Minibinder mutations against a Negativicutes acyl-CoA thioesterase

A leucine on the first helix of the target, an acyl-CoA thioesterase from Negativicutes, lay in the middle of the site, with both of the minibinder's first two helices resting against it. All structures and outcomes here were computed, so they are predictions of binding and not measurements.

Target sequence: MEKETIIENLRALYHTNPFVRLLDIFIDDAGPGIAKSHMVVRPELVNMAGYLHGGALETLVDNLCGVAGRTLGKDVVTQNISLSYIKNIKEGDTAHAEVHVLHSGSHTLVMKFDAVSDSGALLCEGTATMFVMRTDENFTNIWDEGSSSIG

Starting binder sequence: SFYKFMLSMLSAARDAPEEQALLFFKELLENNGLEPTEEILEEYRAVHRHFAETGDESALRAFVKELAQ

Computed backbone of the complex, before any changes:
Amino acid sequence: MEKETIIENLRALYHTNPFVRLLDIFIDDAGPGIAKSHMVVRPELVNMAGYLHGGALETLVDNLCGVAGRTLGKDVVTQNISLSYIKNIKEGDTAHAEVHVLHSGSHTLVMKFDAVSDSGALLCEGTATMFVMRTDENFTNIWDEGSSSIG
Amino acid sequence: SFYKFMLSMLSAARDAPEEQALLFFKELLENNGLEPTEEILEEYRAVHRHFAETGDESALRAFVKELAQ
């Protein structure tokens, strides 16, 4: 299966989640142990000062950690997220998040992440530990079947 | 393979609300060049409901095998 088709189907899967729809989180890219998403800062997502709610940014990252785990055939729940808020953005800007799996174990995945604005300003960075609920053997080889021919 | 991917995606959707699971399945068919007829969508509705309620994948696996033909 082609990489772009896998990504389209992941978008469809995560769109079944009402909270993903509420925040309008969009998966931009995915690969084995890697995922990227963005979220446009709508008026519903800002605090009283007009800046993106820290909880919304955390949700963007947390959802993406789940996506990154699924790219390795792992159905995960979040055990811990350690996130540092650096700079913030206002309504109309976009948060772009990226997650990398650093360690993929039978019971635990360790991930690093960051998010940047449209201008490249660092919004947050940190690490997450994910607990593996189950492994989906049907997914773990999907990247090799479609993407192994790409140099 | 197509069978393995479809089974993986539909298994992951077990806890999705039924109407969202149907919209998801419709989109999966379209993304993979298959026509989402009313007959096949209604068949999936029954299969998904059984899977969501019981956790038993046997009907889902049979459904996806037939779809992969």

That leucine was target L13. In the starting model, binder helix 1 ran past it and also reached target R134, D136, N138, F139 and I142, while binder helix 2 lay along target N9, A12, T16 and R21. All mutations were in the binder. Each trial was built on the best design so far, called the incumbent, and compared with it.

Trial 1. A13->Q lengthened a helix 1 alanine that only grazed target L13. The mutation was predicted to be damaging, and the incumbent stayed. The variant could not be placed on the target with confidence, so there were no new contacts to interpret. Possibly the position had too little room for glutamine.

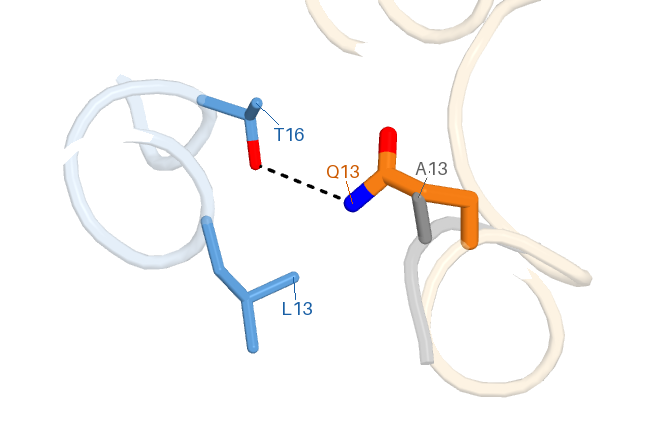
Binder A13->Q near target L13 and T16, with the old side chain in gray, the new one in orange and target residues in blue. Dashes in these pictures mark polar contacts in a single prediction; the discussion ignores those that don't recur across predictions.

Trial 2. M9->F/T37->S changed a helix 1 methionine that lay against target N9 and L13, along with a loop threonine that had no stable contact with the target. The pair outperformed the incumbent in silico and was carried forward. F9 kept the methionine's partners and added target L10 and F139, while S37 stayed clear of the interface. The ring plausibly filled a hydrophobic hollow more completely, although this trial alone could not separate the two mutations.

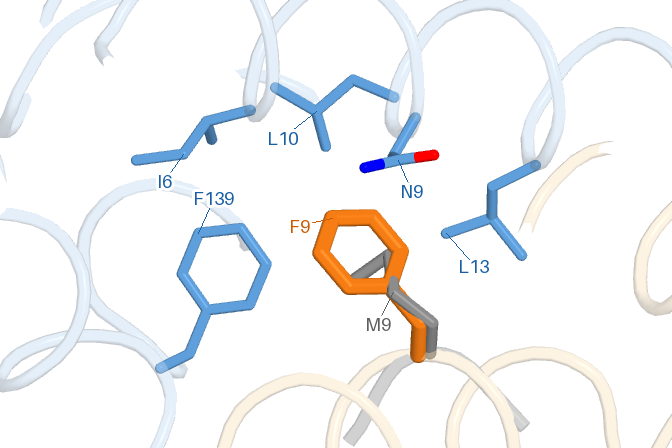
Binder M9->F among target I6, N9, L10, L13 and F139.

Trial 3. E27->R reversed the charge of a helix 2 residue that rested on target A12. This was predicted to be advantageous, and the variant became the incumbent. R27 rested on the same alanine, so the contacts did not explain the gain. Removing a negative charge from the vicinity of target E8 may have helped, but no salt bridge appeared.

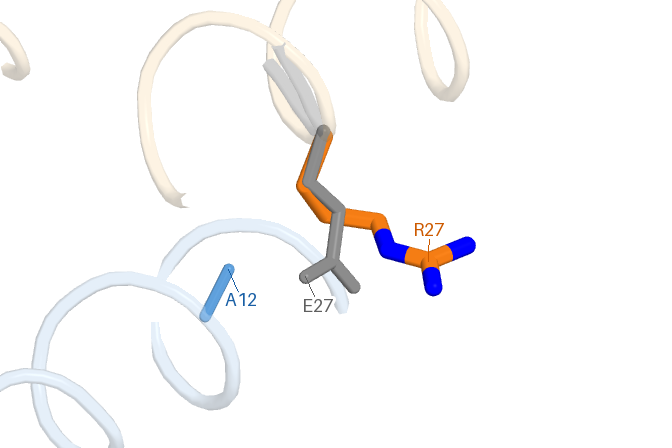
Binder E27->R beside target A12.

Trial 4. F9->M restored the starting residue where the ring had touched target N9, L10, L13 and F139. The reversion underperformed in silico and was dropped. Methionine held the other partners but no longer reached target L10. Because S37 remained in place, the result supported F9 as the useful part of trial 2, probably through fuller packing in this version of the binder.

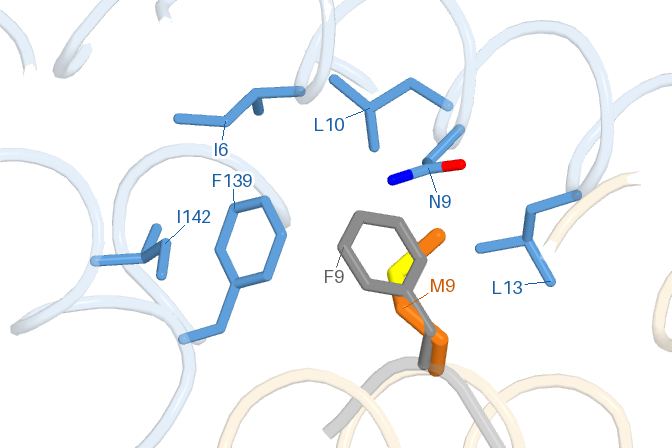
Binder F9->M with target I6, N9, L10, L13, F139 and I142.

Trial 5. A13->I/F24->L enlarged the alanine at the edge of target L13 and shrank a helix 2 phenylalanine that covered target A12, L13 and T16. The prediction was severely damaging, leaving the incumbent in place. No reliable binding pose emerged. Crowding by the branched isoleucine, loss of the broad aromatic face, or both could have been responsible.

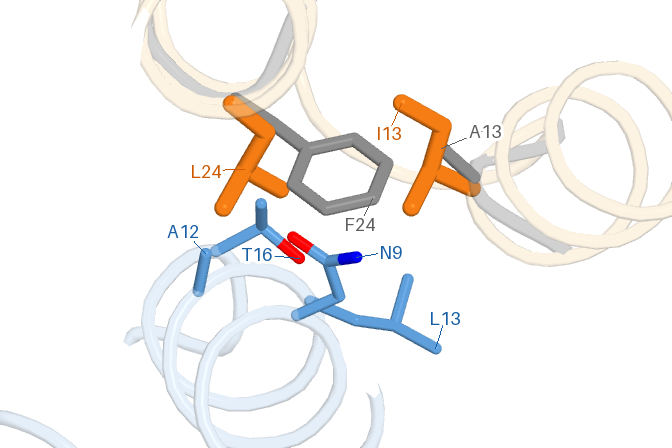
Binder A13->I/F24->L, with the variant laid onto the earlier design's pose, near target N9, A12, L13 and T16.

Trial 6. A12->L added bulk to a binder helix 1 position that sat against target L13 and R70. In silico, the variant underperformed the incumbent and was set aside. The leucine found no partners beyond those of the alanine, and the hydrogen bond from binder S11 to target R134 disappeared. The larger side chain may have nudged the helix away from that neighboring polar contact.

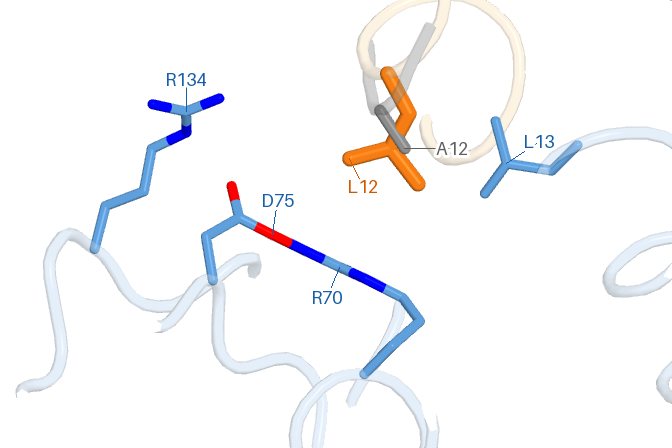
Binder A12->L with target L13, R70, D75 and R134.

Trial 7. L28->M replaced a helix 2 leucine that leaned on target N9. It was predicted to be tolerated, with no real gain, and was not kept. M28 only brushed that asparagine. Binder F5 picked up target I6, while the hydrogen bonds from binder S11 to target R134 and from binder N31 to target N9 were lost. These shifts may have offset one another, or mattered little.

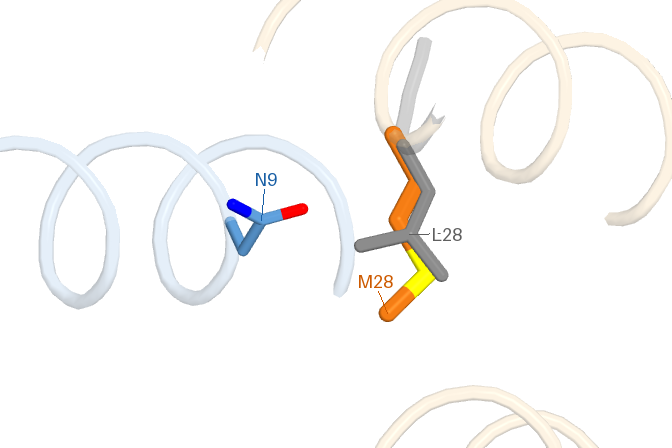
Binder L28->M beside target N9.

Trial 8. S8->D/F9->M altered neighbors on helix 1: the serine that hydrogen-bonded to target D136, and the ring that contacted target N9, L10, L13 and F139. The pair underperformed by a wide margin in silico and was discarded. D8 put its negative charge close to that of target D136, M9 again missed target L10, and binder Q20 lost its hydrogen bond to target R21. F9->M alone had cost less, so repulsion between the aspartates probably accounted for the extra damage.

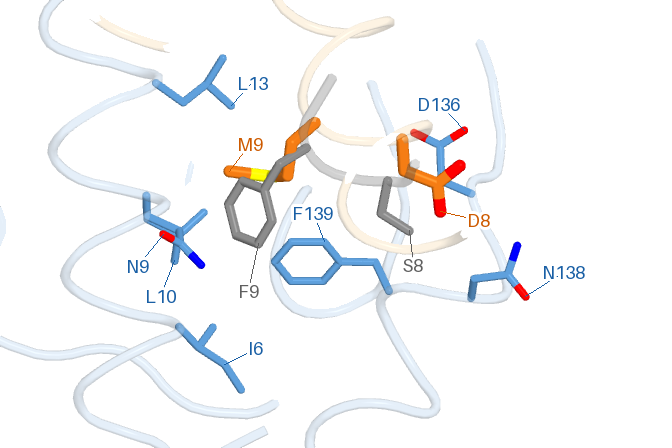
Binder S8->D/F9->M with target N9, L10, L13, D136, N138 and F139.

Trial 9. F5->Y added a hydroxyl to a helix 1 ring that nestled against target M1, N9 and I142. This was predicted to be highly damaging, and the incumbent stood. The binder moved to a different pose, in which Y5 had no lasting target contact and binder F9 had left target L13. A hydroxyl needs both space and a hydrogen-bonding partner, and this largely nonpolar spot may have lacked either.

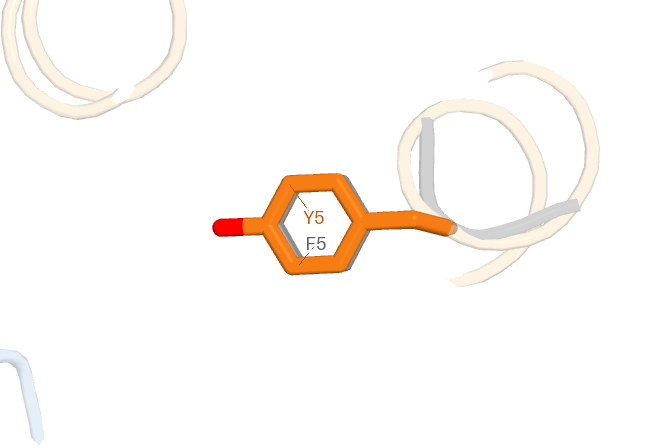
Binder F5->Y, with the old binder laid onto the new pose and no target residue close enough to be drawn.

Trial 10. S1->G/A13->T changed the first residue, whose backbone hydrogen-bonded to target E145, and the alanine bordering target L13. The variant underperformed badly in silico and was not retained. G1 no longer engaged the target, and T13 still only skimmed target L13. Binder S11 lost its hydrogen bond to target R134, while binder A16 and Q20 lost their packing against target T16 and R21, respectively. A floppier terminus or a branched residue at 13 could have loosened the fit; their effects were not separable.

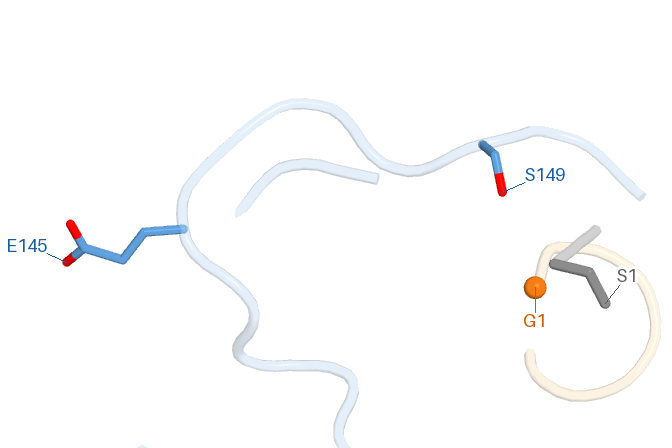
Binder S1->G near target E145 and S149.

Trial 11. R27->F/I40->V replaced the arginine resting on target A12 and trimmed a helix 3 isoleucine that lay outside the interface. Together they were predicted to be advantageous, and both entered the incumbent. F27 spread across target E8, N9 and A12, whereas V40 remained out of contact. Binder P17 gained target P18, although binder F5 left target I142 and binder N31 lost its hydrogen bond to target N9. A flat ring covering more of the target helix was the likelier source of the gain, but neither mutation was tested alone.

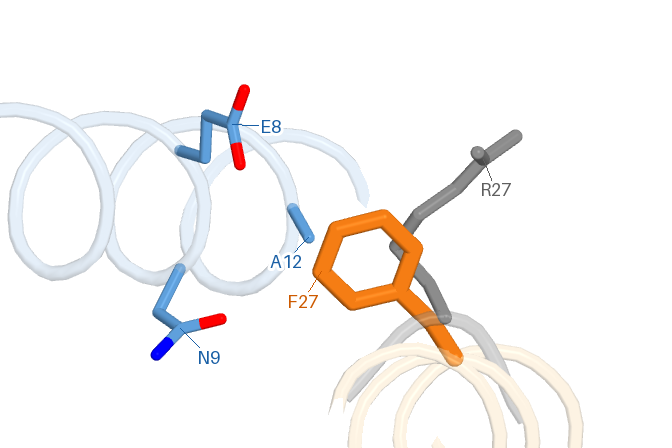
Binder R27->F against target E8, N9 and A12.

Trial 12. F24->A removed the ring that spanned target A12, L13 and T16. The predicted effect was severely damaging, and the incumbent was unchanged. The variant had no dependable pose on the target. This single mutation suggested that F24 was an anchor, burying a stretch of helix surface that a methyl group could not cover.

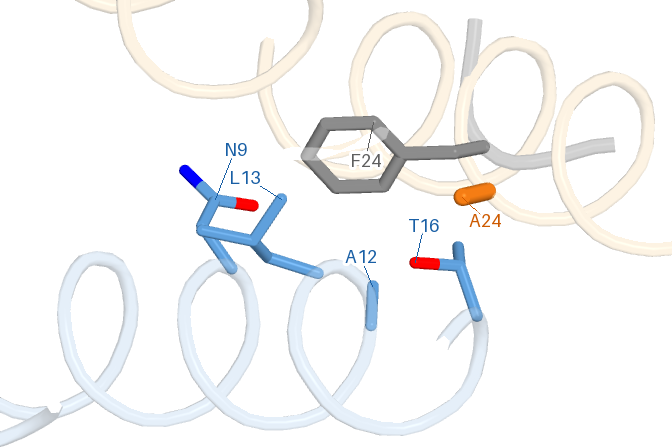
Binder F24->A facing target N9, A12, L13 and T16.

Trial 13. N31->A shortened a helix 2 asparagine that by then made only glancing contact with target E8 and N9. The variant performed on a par with the incumbent in silico and was not adopted. A31 had no persistent contact with the target. With its hydrogen bond already gone, the asparagine apparently had little left to contribute.

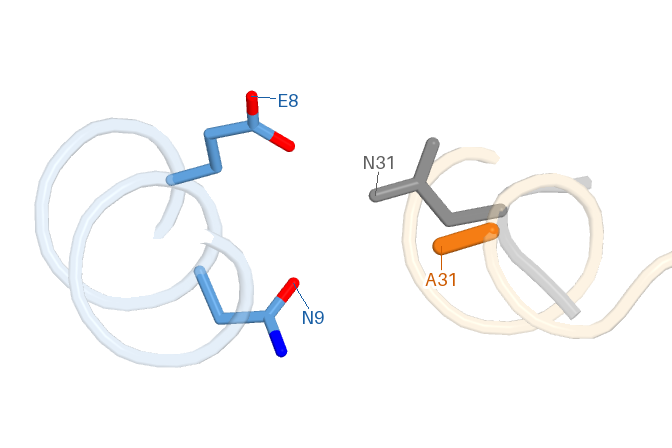
Binder N31->A near target E8 and N9.

Trial 14. F9->M/L28->M put methionines in place of the ring that now touched target N9, L10, F139 and I142, and of the leucine on target N9. The combination was predicted to be tolerated but no better, so the incumbent remained. M9 contacted target N9, L10, L13 and F139, and M28 stayed on target N9. Binder F5 gained target I6, F139 and I142. Unlike in trials 4 and 8, methionine reached target L10, and this, together with the added packing of F5, may have compensated for the missing ring.

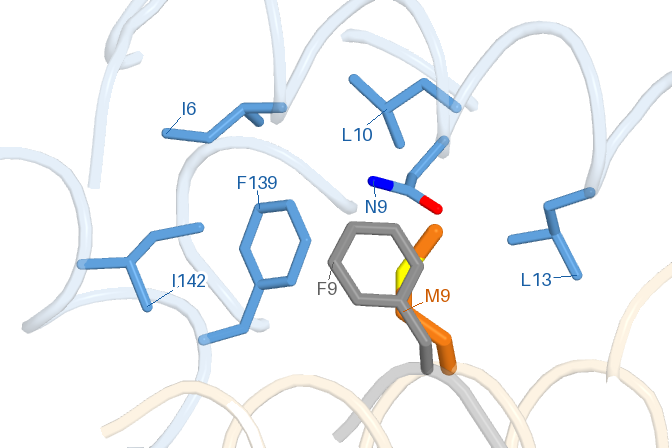
Binder F9->M with target I6, N9, L10, L13, F139 and I142.

Trial 15. A13->L placed a large hydrophobic residue where the binder's alanine lightly touched target L13. It underperformed sharply in silico and was rejected. No trustworthy pose was found. Since polar glutamine and nonpolar leucine had each hurt as single mutations, size seemed a better explanation than polarity.

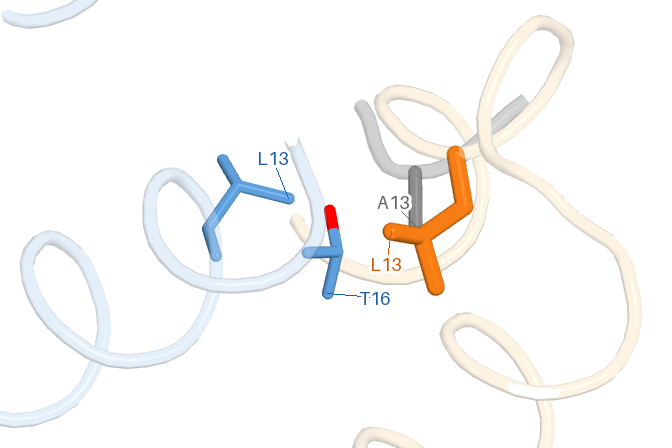
Binder A13->L near target L13 and T16.

Trial 16. F24->A/F27->I removed both helix 2 rings, the first from target A12, L13 and T16 and the second from target E8, N9 and A12. Heavy damage was predicted, and the incumbent was kept. A24 hardly reached target A12 and T16, and I27 touched only target A12. Binder A12 lost target R70, while binder F5 regained target I142 and binder N31 recovered its hydrogen bond to target N9. F24->A had been very costly by itself, so the effect of isoleucine could not be judged.

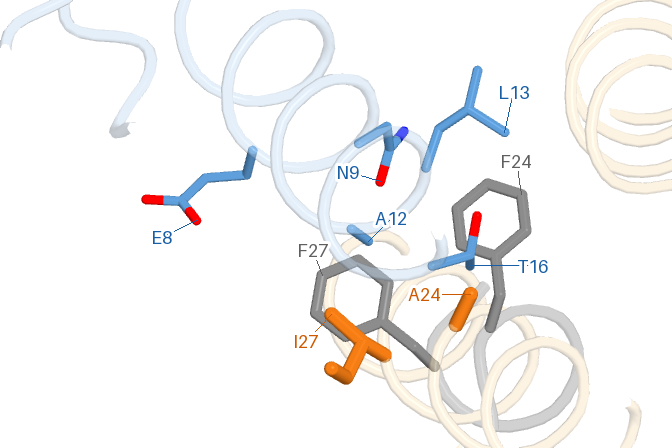
Binder F24->A/F27->I with target E8, N9, A12, L13 and T16.

Trial 17. F24->A/L28->M paired removal of the ring on target A12, L13 and T16 with replacement of the leucine on target N9. This variant underperformed the incumbent greatly in silico and was dropped. A24 retained only target A12, while M28 extended over target N9, A12 and L13. Binder F27 lost target E8 and A12, although binder F5 gained target I142 and binder N31 gained target E8. Methionine appeared to move toward the vacated surface without making up for the ring.

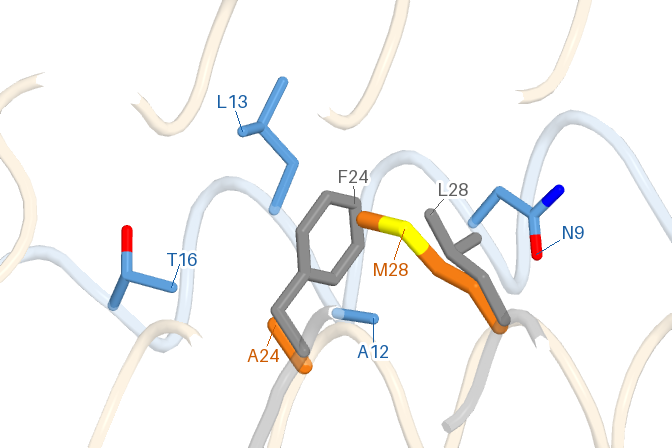
Binder F24->A/L28->M with target N9, A12, L13 and T16.

The best design overall came from trial 11 and differed from the start by M9->F/E27->F/T37->S/I40->V. It far outperformed the starting binder in silico, and its interface was modelled with confidence.

Final binder sequence: SFYKFMLSFLSAARDAPEEQALLFFKFLLENNGLEPSEEVLEEYRAVHRHFAETGDESALRAFVKELAQ

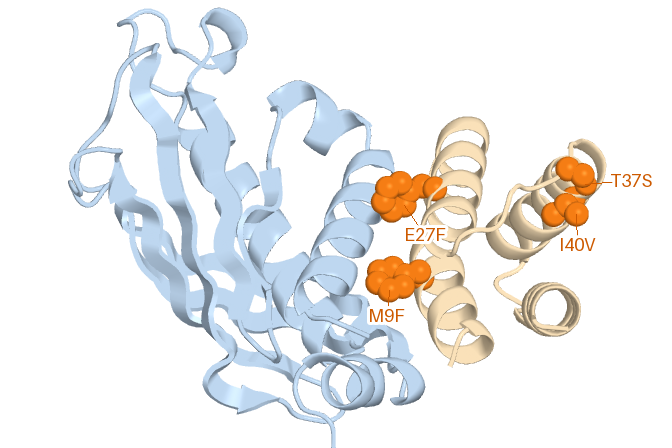
The final complex, with the target in pale blue, the binder in pale orange and the side chains that differ from the start as orange spheres.

For this target, the predictions favored hydrophobic, mostly aromatic side chains along its first helix and the adjoining F139 and I142. Binder F24, over target A12, L13 and T16, was the clearest anchor, as every variant lacking it fared much worse. Binder position 9 favored phenylalanine against target L10 and F139, though methionine was tolerated in a later design alongside M28. Binder position 5 favored phenylalanine over tyrosine. At binder position 27, arginine was preferred to glutamate, and phenylalanine did better still in combination with V40.

Close to target L13, the predictions favored small residues, with alanine at both binder positions 12 and 13. Around the edge they favored a neutral hydrogen-bonding serine at binder position 8, opposite target D136. The final model also held hydrogen bonds from binder S11 to target R134, binder Q20 to target R21 and the binder S1 backbone to target E145, plus a salt bridge from binder E57 to target R134, none of them tested in isolation. Binder position 28 accepted methionine and position 31 accepted alanine. The changes to avoid, by these predictions, were loss of the ring at 24, a hydroxyl on the ring at 5, added bulk at 12 or 13, and a negative charge facing target D136.